# Fitting a minibinder to a DUF1579 domain-containing protein

How do you cover a greasy patch on a protein while also satisfying the charged and polar groups beside it? Hydrophobic side chains favor burial, but a charge that loses its water needs a partner in return. Our target, a DUF1579 domain-containing protein from Lewinellaceae, poses both demands at one site.

Here is the target: MRLTLFLFSLTFLLAMHPAPSVQPPGTAWGQRPTTGPETDLNGIWVGHLLQNPGGIAPSFEFSMQLRHNGIFLKGTSFVRHGTIWAEMELSGFQLPNGTWKLTETKILRGEKPEDLSWCLKRYELVISYTPEGVVLHGPWWGNSGFGPCVPGSIRLLQLKKSA

And here is the starting binder, 92 residues long: MKIFKFETDEGYNIKIEIDDDDKIDGAEVYDDDDDEELEVVLKGDSYVVVKKGGEQVLAIDIDFEDGTIDYVVFDEDDDDDELKEIELDEDE

Computed backbone of the complex, before any changes:
Amino acid sequence: MRLTLFLFSLTFLLAMHPAPSVQPPGTAWGQRPTTGPETDLNGIWVGHLLQNPGGIAPSFEFSMQLRHNGIFLKGTSFVRHGTIWAEMELSGFQLPNGTWKLTETKILRGEKPEDLSWCLKRYELVISYTPEGVVLHGPWWGNSGFGPCVPGSIRLLQLKKSA
Amino acid sequence: MKIFKFETDEGYNIKIEIDDDDKIDGAEVYDDDDDEELEVVLKGDSYVVVKKGGEQVLAIDIDFEDGTIDYVVFDEDDDDDELKEIELDEDE
């Protein structure tokens, strides 16, 4: 009786329940830590950044260039919609549950109208293995010079170069 | 040999020894606020994991390319774990 009751008061004591309770069917919101050889996340990742209704656009071209060491990632992100674009410096780390927390730390360069402010984004990403390859995906949110951004999600596929 | 020492906001005191080949040669970690024993594990040339009771509480990477020490503390009381960064050339 004691162990079960402890879960109610301090959910993390005996609550070895990572937040799988919010997982919809077919969603890879992680609960199972990766226990095998670590996936190599180095390289260029390409895909899309989606923004929920009320934002600037529903979809942006989006990519990341990542360096990976252990539980650490460093690199850059690139976002573009038409003629507006930005490149940001980013870094991040992996939580014990396998989720990657990434943060954009500054805008390196970009092109935009004067009345637009780019979002410096935070991410919570998980790895999925698909027939297309290795995918990083999850929500993003953040802040701009105008306050909190309309958030959304990303999906990136790892590219490998051949020589 | 270079020696880097720093303290985290959570009260961890870290000492890292780096040899002449830019490899971690040793690491010591103390927790000012807790008597529980820490396990310090060196991984590869530039990466340190610290465990308390089998749980990872601290990870450290020396990024010789950027000249930084990057670290994260996993704090059970605060779910705002953040990557922290220290420049290698500021100490010792």
């Amino acid at each position: 009786m004691r162990l079960t009751l402890f879960l109610f008061s301090l959910t993390f004591l005996l609550a070895m329940h990572p937040a799988p309770s919010v997982q919809p069917p077919g969603t890879a919101w992680g609960q199972r830590p990766t226990t095998g050889p670590e996936t190599d996340l180095n390289g260029i990742w390409v895909g899309h950044l989606l923004q929920n209704p009320g934002g600037i656009a529903p979809s942006f071209e989006f990519s990341m260039q990542l360096r990976h060491n252990g539980i650490f990632l460093k690199g850059t992100s690139f976002v573009r919609h038409g003629t507006i674009w930005a490149e940001m410096e980013l870094s991040g780390f992996q939580l014990p549950n396998g989720t990657w927390k990434l943060t954009e730390t500054k805008i390196l360069r970009g092109e935009k109208p004067e009345d637009l402010s780019w979002c410096l984004k935070r991410y919570e990403l998980v790895i999925s293995y698909t027939p297309e390859g290795v995918v990083l995906h999850g929500p993003w949110w953040g802040n701009s010079g105008f306050g909190p951004c309309v958030p959304g999600s990303i999906r990136l596929l790892q590219l490998k170069k051949s020589a | 040999m270079k020696i880097f020492k720093f303290e985290t906001d959570e009260g961890y005191n870290i000492k890292i020894e780096i040899d002449d080949d830019d490899k971690i040669d040793g690491a010591e970690v103390y927790d000012d606020d807790d008597d529980e024993e820490l396990e310090v594990v060196l991984k590869g040339d530039s990466y340190v994991v610290v465990k308390k009771g089998g749980e990872q509480v601290l990870a450290i990477d020396i990024d010789f390319e950027d000249g930084t020490i990057d670290y994260v503390v996993f704090d059970e009381d605060d779910d705002d774990d953040e990557l922290k960064e220290i420049e290698l050339d500021e100490d010792e």

On the target, Ile71, Phe72 and Phe93 form the hydrophobic patch, with Asn69 and the positively charged Arg67 and Lys74 nearby. The binder meets the patch with Tyr47, Ala59, Val72 and Phe74, and the charges with a cluster of acidic residues.

Every structure and binding outcome here is a computational estimate, and none has been measured. Each step mutates the best design so far, which we call the working design, and is compared with it.

## 1. I60D and V72L

With I60D and V72L together, predicted affinity is far lower. Binder Ile60 only grazes target Phe72, while binder Val72 rests against target Phe72 and Phe93. The variant cannot be placed reliably on the target. A new charge may disturb the strand, or leucine may crowd the patch, but we cannot separate the two.

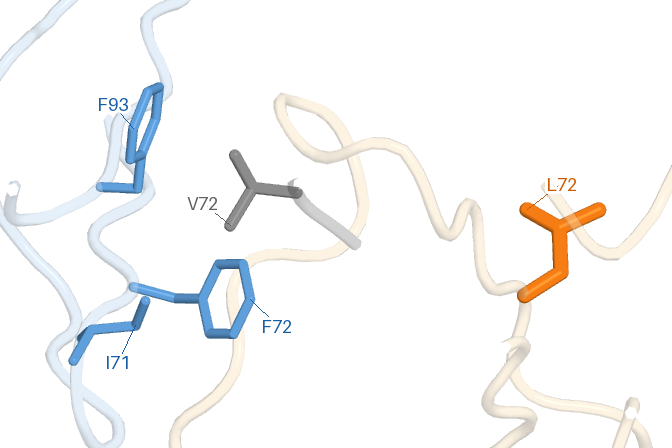
V72L laid onto the earlier pose near target Ile71, Phe72 and Phe93, with the old side chain gray, the new one orange and target residues blue. Dashes in these pictures mark polar contacts in a single prediction; some don't hold up in repeat predictions, and the text doesn't count them.

## 2. D63Q

D63Q leaves predicted affinity about the same. Binder Asp63 forms salt bridges with target Arg67 and Lys74, whereas glutamine simply lies against Lys74. The pose shifts, and binder Glu65, Asp66 and Thr68 lose polar contacts too. The contacts do not explain why this costs so little. We keep the starting design.

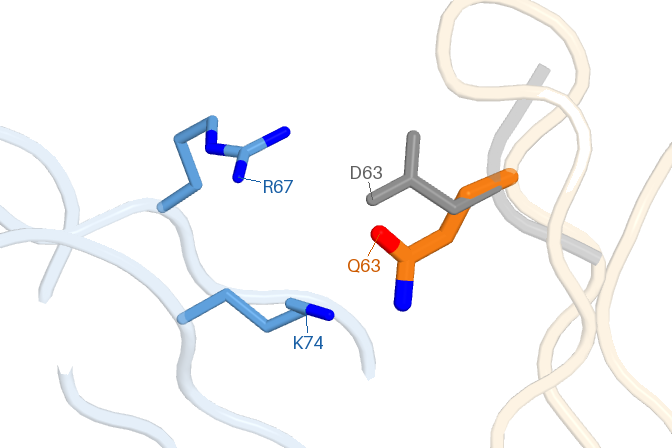
D63Q beside target Arg67 and Lys74.

## 3. D63H and V72F

Combine D63H with V72F, and predicted affinity is far lower. The original side chains supply salt bridges and hydrophobic packing, and the variant has no trustworthy pose to compare. Since binder position 63 tolerates losing its charge, suspicion falls on the bulkier residue at 72, although histidine could also be responsible.

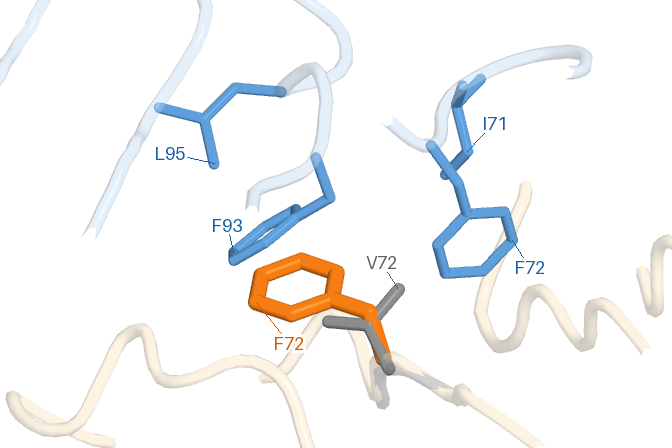
V72F laid onto the earlier pose, with target Ile71, Phe72, Phe93 and Leu95.

## 4. E76D

After E76D, predicted affinity is essentially unchanged. This binder loop residue makes no lasting target contact in either form, so shortening it while keeping its charge plausibly matters little. We retain glutamate.

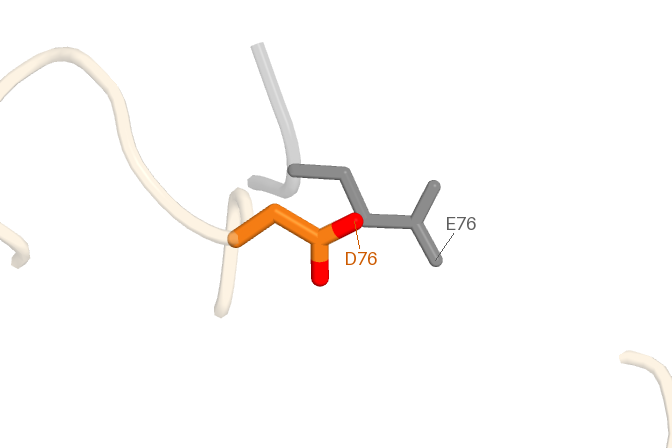
E76D with the old binder laid onto the new pose and no target residue close enough to draw.

## 5. E28Y

For E28Y, predicted affinity is higher. Neither glutamate nor tyrosine, on the binder's third strand, holds a steady contact with the target. The pose shifts and binder Glu65 gains packing against target Arg67, so the benefit may be indirect. Tyr28 enters the working design.

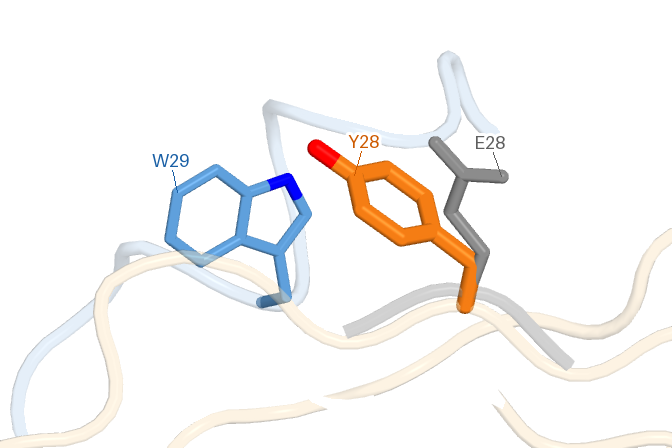
E28Y near target Trp29, with the old binder laid onto the new pose.

## 6. E37W and V41Y

The pair E37W and V41Y gives lower predicted affinity. Binder Glu37 has no stable partner, but tryptophan reaches target Gln23 and Pro24, outside the main site. Binder position 41 trades a glancing contact with target Trp29 for equally faint ones with Ala28 and Gly30. Despite the added packing, neither mutation goes forward.

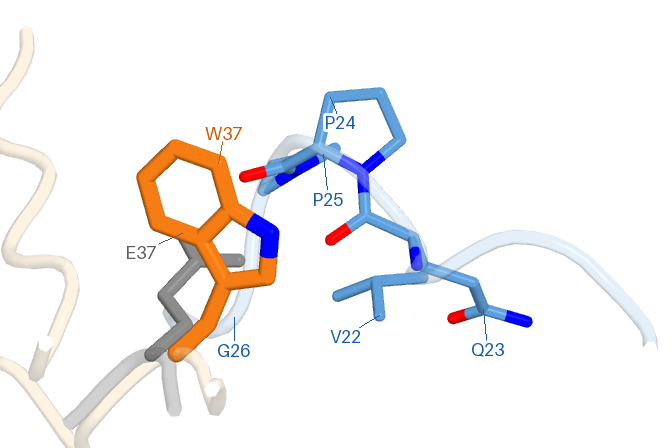
E37W alongside the target stretch from Val22 to Gly26.

## 7. D66N

With D66N, predicted affinity is lower. Asp66, in a binder loop, forms salt bridges to target Arg67 and Lys74, while asparagine hardly meets either. Binder Glu65 also loses its packing on that arginine. Because asparagine is nearly the same size as aspartate, the charge is probably what matters. Asp66 stays.

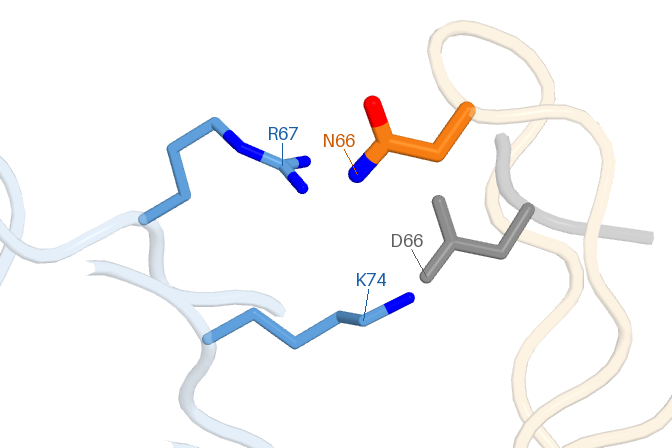
D66N with target Arg67 and Lys74.

## 8. E37W

Now take E37W alone: predicted affinity is again lower. Where glutamate has no lasting contact, tryptophan lies against target Pro20, Val22, Gln23 and Pro24, and hydrogen-bonds to the Val22 backbone. Meanwhile binder Phe74 loses target Leu95. Engaging this proline-rich stretch may carry a cost that the new contacts do not repay, and we keep glutamate.

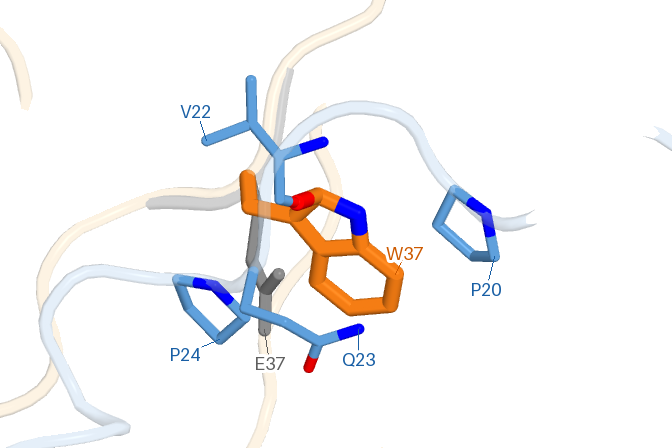
E37W with target Pro20, Val22, Gln23 and Pro24, the old binder laid onto the new pose.

## 9. E39W and K43L

When E39W and K43L come together, predicted affinity is far lower. Both sit on the binder's fifth strand, where Glu39 brushes target Gln23 and Ala28 and Lys43 has no regular partner. No dependable pose emerges, and those sparse contacts cannot explain so large a loss. Both mutations are dropped.

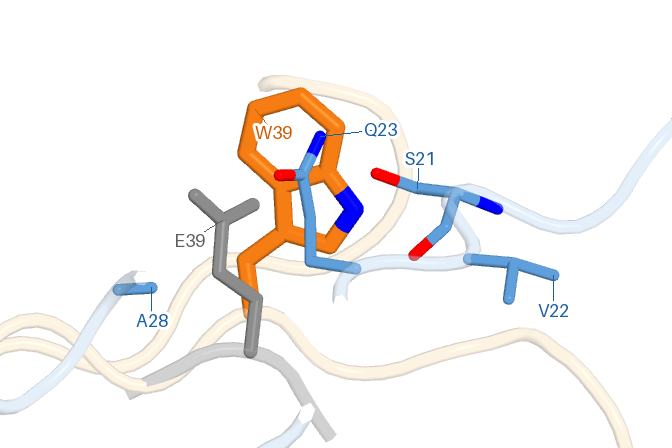
E39W laid onto the earlier pose near target Ser21, Val22, Gln23 and Ala28.

## 10. G44N and D61A

With G44N and D61A, predicted affinity is far higher. Binder Asp61 hydrogen-bonds to target Asn69 and leans on target Phe72. Alanine keeps that packing, while the binder's new Asn44 supplies a hydrogen bond to Asn69 where glycine offers none. Binder Asp70 also settles against target Phe72.

A reasonable reading is that the pair removes a charge from beside an aromatic ring while keeping target Asn69 satisfied. We cannot credit either mutation alone, and both join the working design.

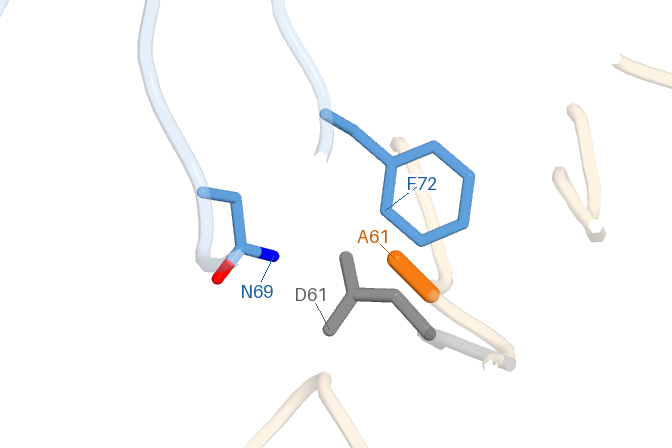
D61A next to target Asn69 and Phe72.

## 11. E65R and L83R

Introduce E65R and L83R, and predicted affinity is lower. At binder loop position 65, a salt bridge to target Arg67 becomes a meeting of like charges. Binder Arg83 keeps leucine's packing on target Phe72 and Phe93 and adds a hydrogen bond to Ser91, but it approaches target Lys74, which loses its salt bridge to binder Glu85. Repulsion at either position could account for the loss, and we keep neither arginine.

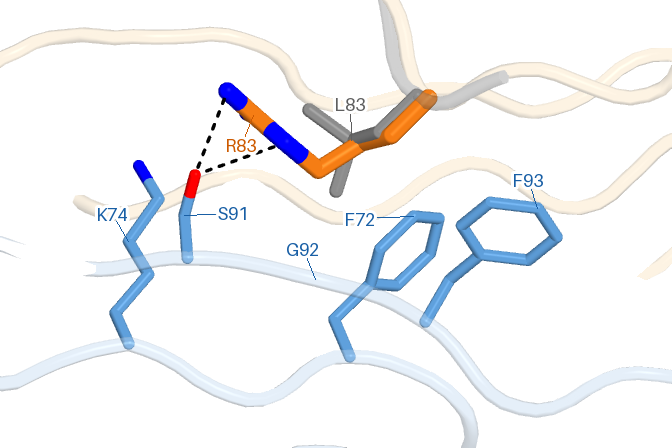
L83R among target Phe72, Lys74, Ser91, Gly92 and Phe93, with the old binder laid onto the new pose.

## 12. A61L

A61L yields far lower predicted affinity. Like alanine, leucine touches target Phe72, but it also presses on target Asn69, which loses its hydrogen bond to binder Ser46. This spot on the binder's seventh strand apparently has little room, even for a hydrophobic side chain. Ala61 remains.

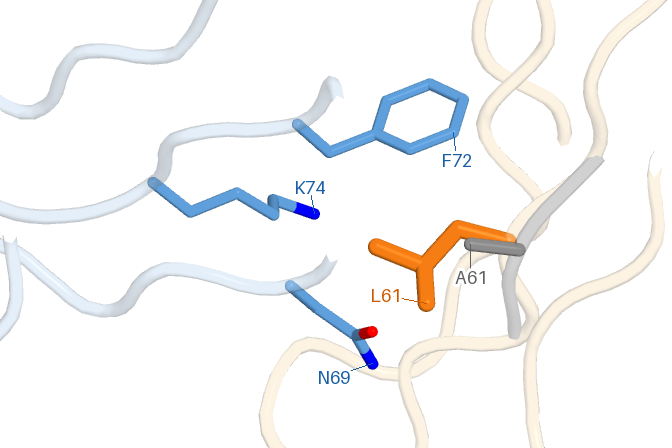
A61L with target Asn69, Phe72 and Lys74, the old binder laid onto the new pose.

## 13. S46V and D63Q

For S46V with D63Q, predicted affinity is far lower. Valine lacks the hydroxyl that binder Ser46 offers target Asn69, and glutamine cannot form Asp63's salt bridges to target Arg67 and Lys74. The variant finds no convincing pose. D63Q alone is neutral in an earlier design, which points toward Ser46, though the two losses may compound. We discard both.

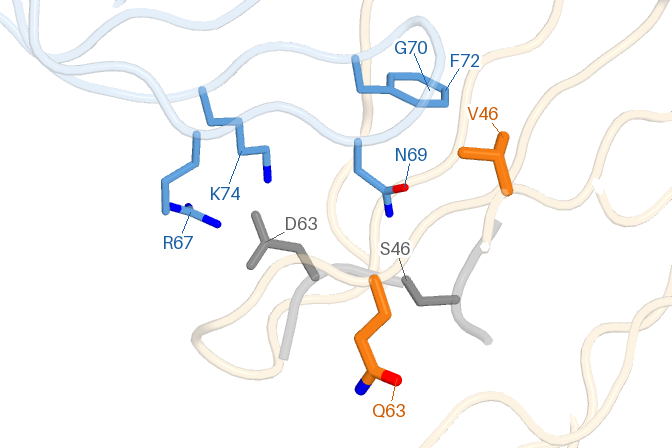
S46V and D63Q laid onto the earlier pose, with target Arg67, Asn69, Gly70, Phe72 and Lys74.

## 14. L42R

With L42R, predicted affinity holds roughly level. Leu42, on the binder's fifth strand, has no persistent target contact, while arginine reaches target Trp29. This contact outside the main site brings no evident benefit, so leucine stays.

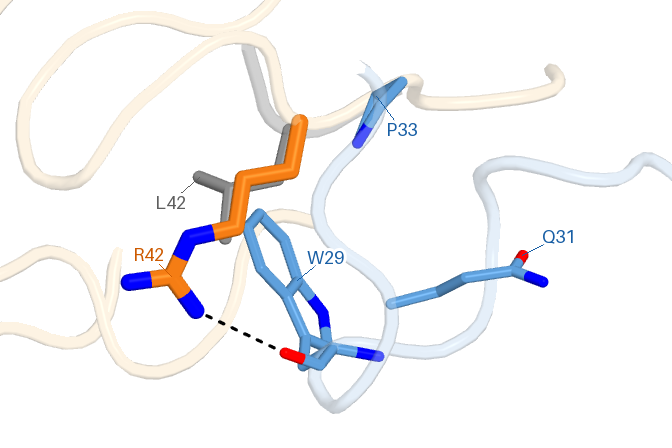
L42R near target Trp29, Gln31 and Pro33, with the old binder laid onto the new pose.

## 15. D80E

D80E makes little difference to predicted affinity. Neither acid engages the target steadily from this binder loop. The pose shifts and binder Leu83 picks up target Ser91, but the working design stands.

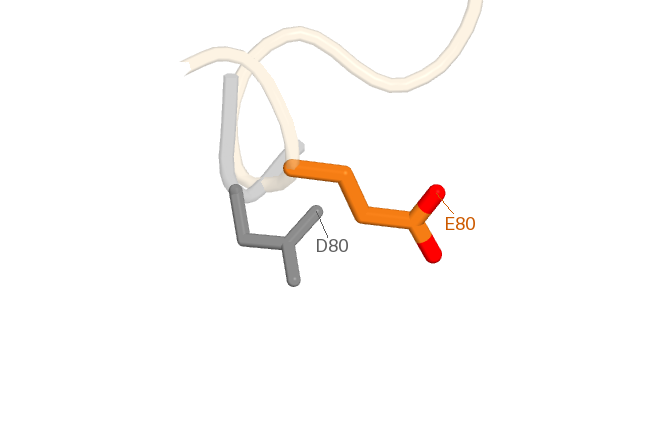
D80E with the old binder laid onto the new pose and no target residue within drawing range.

## 16. A61K and E82Y

With A61K and E82Y, predicted affinity is far lower. Where alanine touches only target Phe72, lysine also meets Asn69 and brings positive charge near Arg67 and Lys74. Binder position 82 goes from skimming target Phe93 to lying against Thr103 and Arg122. Binder Asp70 and Val72 lose target Phe72, and binder Phe74 loses target Pro96. Crowding at 61 would fit the leucine result, perhaps worsened by repulsion, but tyrosine may contribute. Neither mutation is kept.

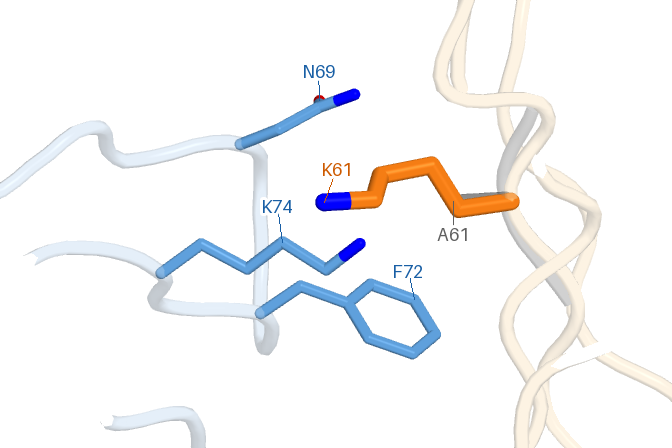
A61K beside target Asn69, Phe72 and Lys74, with the old binder laid onto the new pose.

## What this target wants from a binder

The best design carries E28Y, G44N and D61A, and its predicted affinity is far higher than the starting binder's.

Its sequence is: MKIFKFETDEGYNIKIEIDDDDKIDGAYVYDDDDDEELEVVLKNDSYVVVKKGGEQVLAIAIDFEDGTIDYVVFDEDDDDDELKEIELDEDE

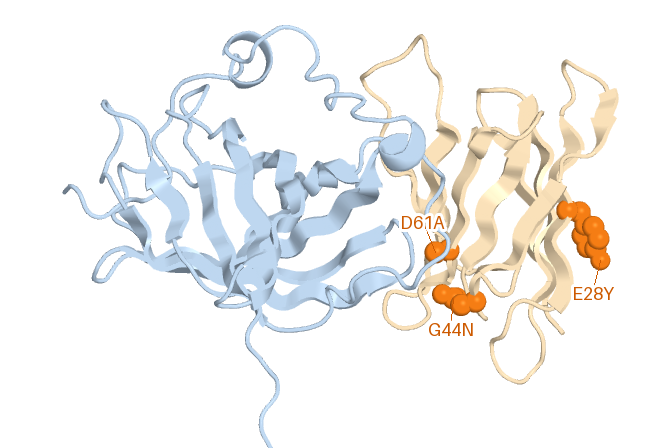
The whole final complex, with the target pale blue, the binder pale orange and the side chains from E28Y, G44N and D61A as orange spheres.

The predictions favor a hydrophobic face, built from binder Tyr47, Ala59, Ala61, Val72, Phe74 and Leu83, over target Ile71, Phe72 and Phe93. They favor a small residue at binder position 61, together with hydrogen-bonding side chains at 44 and 46 for target Asn69. Binder Tyr28 also helps, without a clear structural explanation.

Around target Arg67 and Lys74, the modelled interface uses acids at binder positions 63, 65, 66, 70 and 85, plus a hydrogen bond from Thr68. The charge at 66 appears to matter more than that at 63.

The predictions argue against bulk at binder position 61 and tryptophan at 37. Less certainly, since these mutations come in pairs, they disfavor enlarging binder Val72, removing the Ser46 hydroxyl, or placing positive charge near the target's basic residues. Extra contacts outside the main site bring no predicted gain in these steps.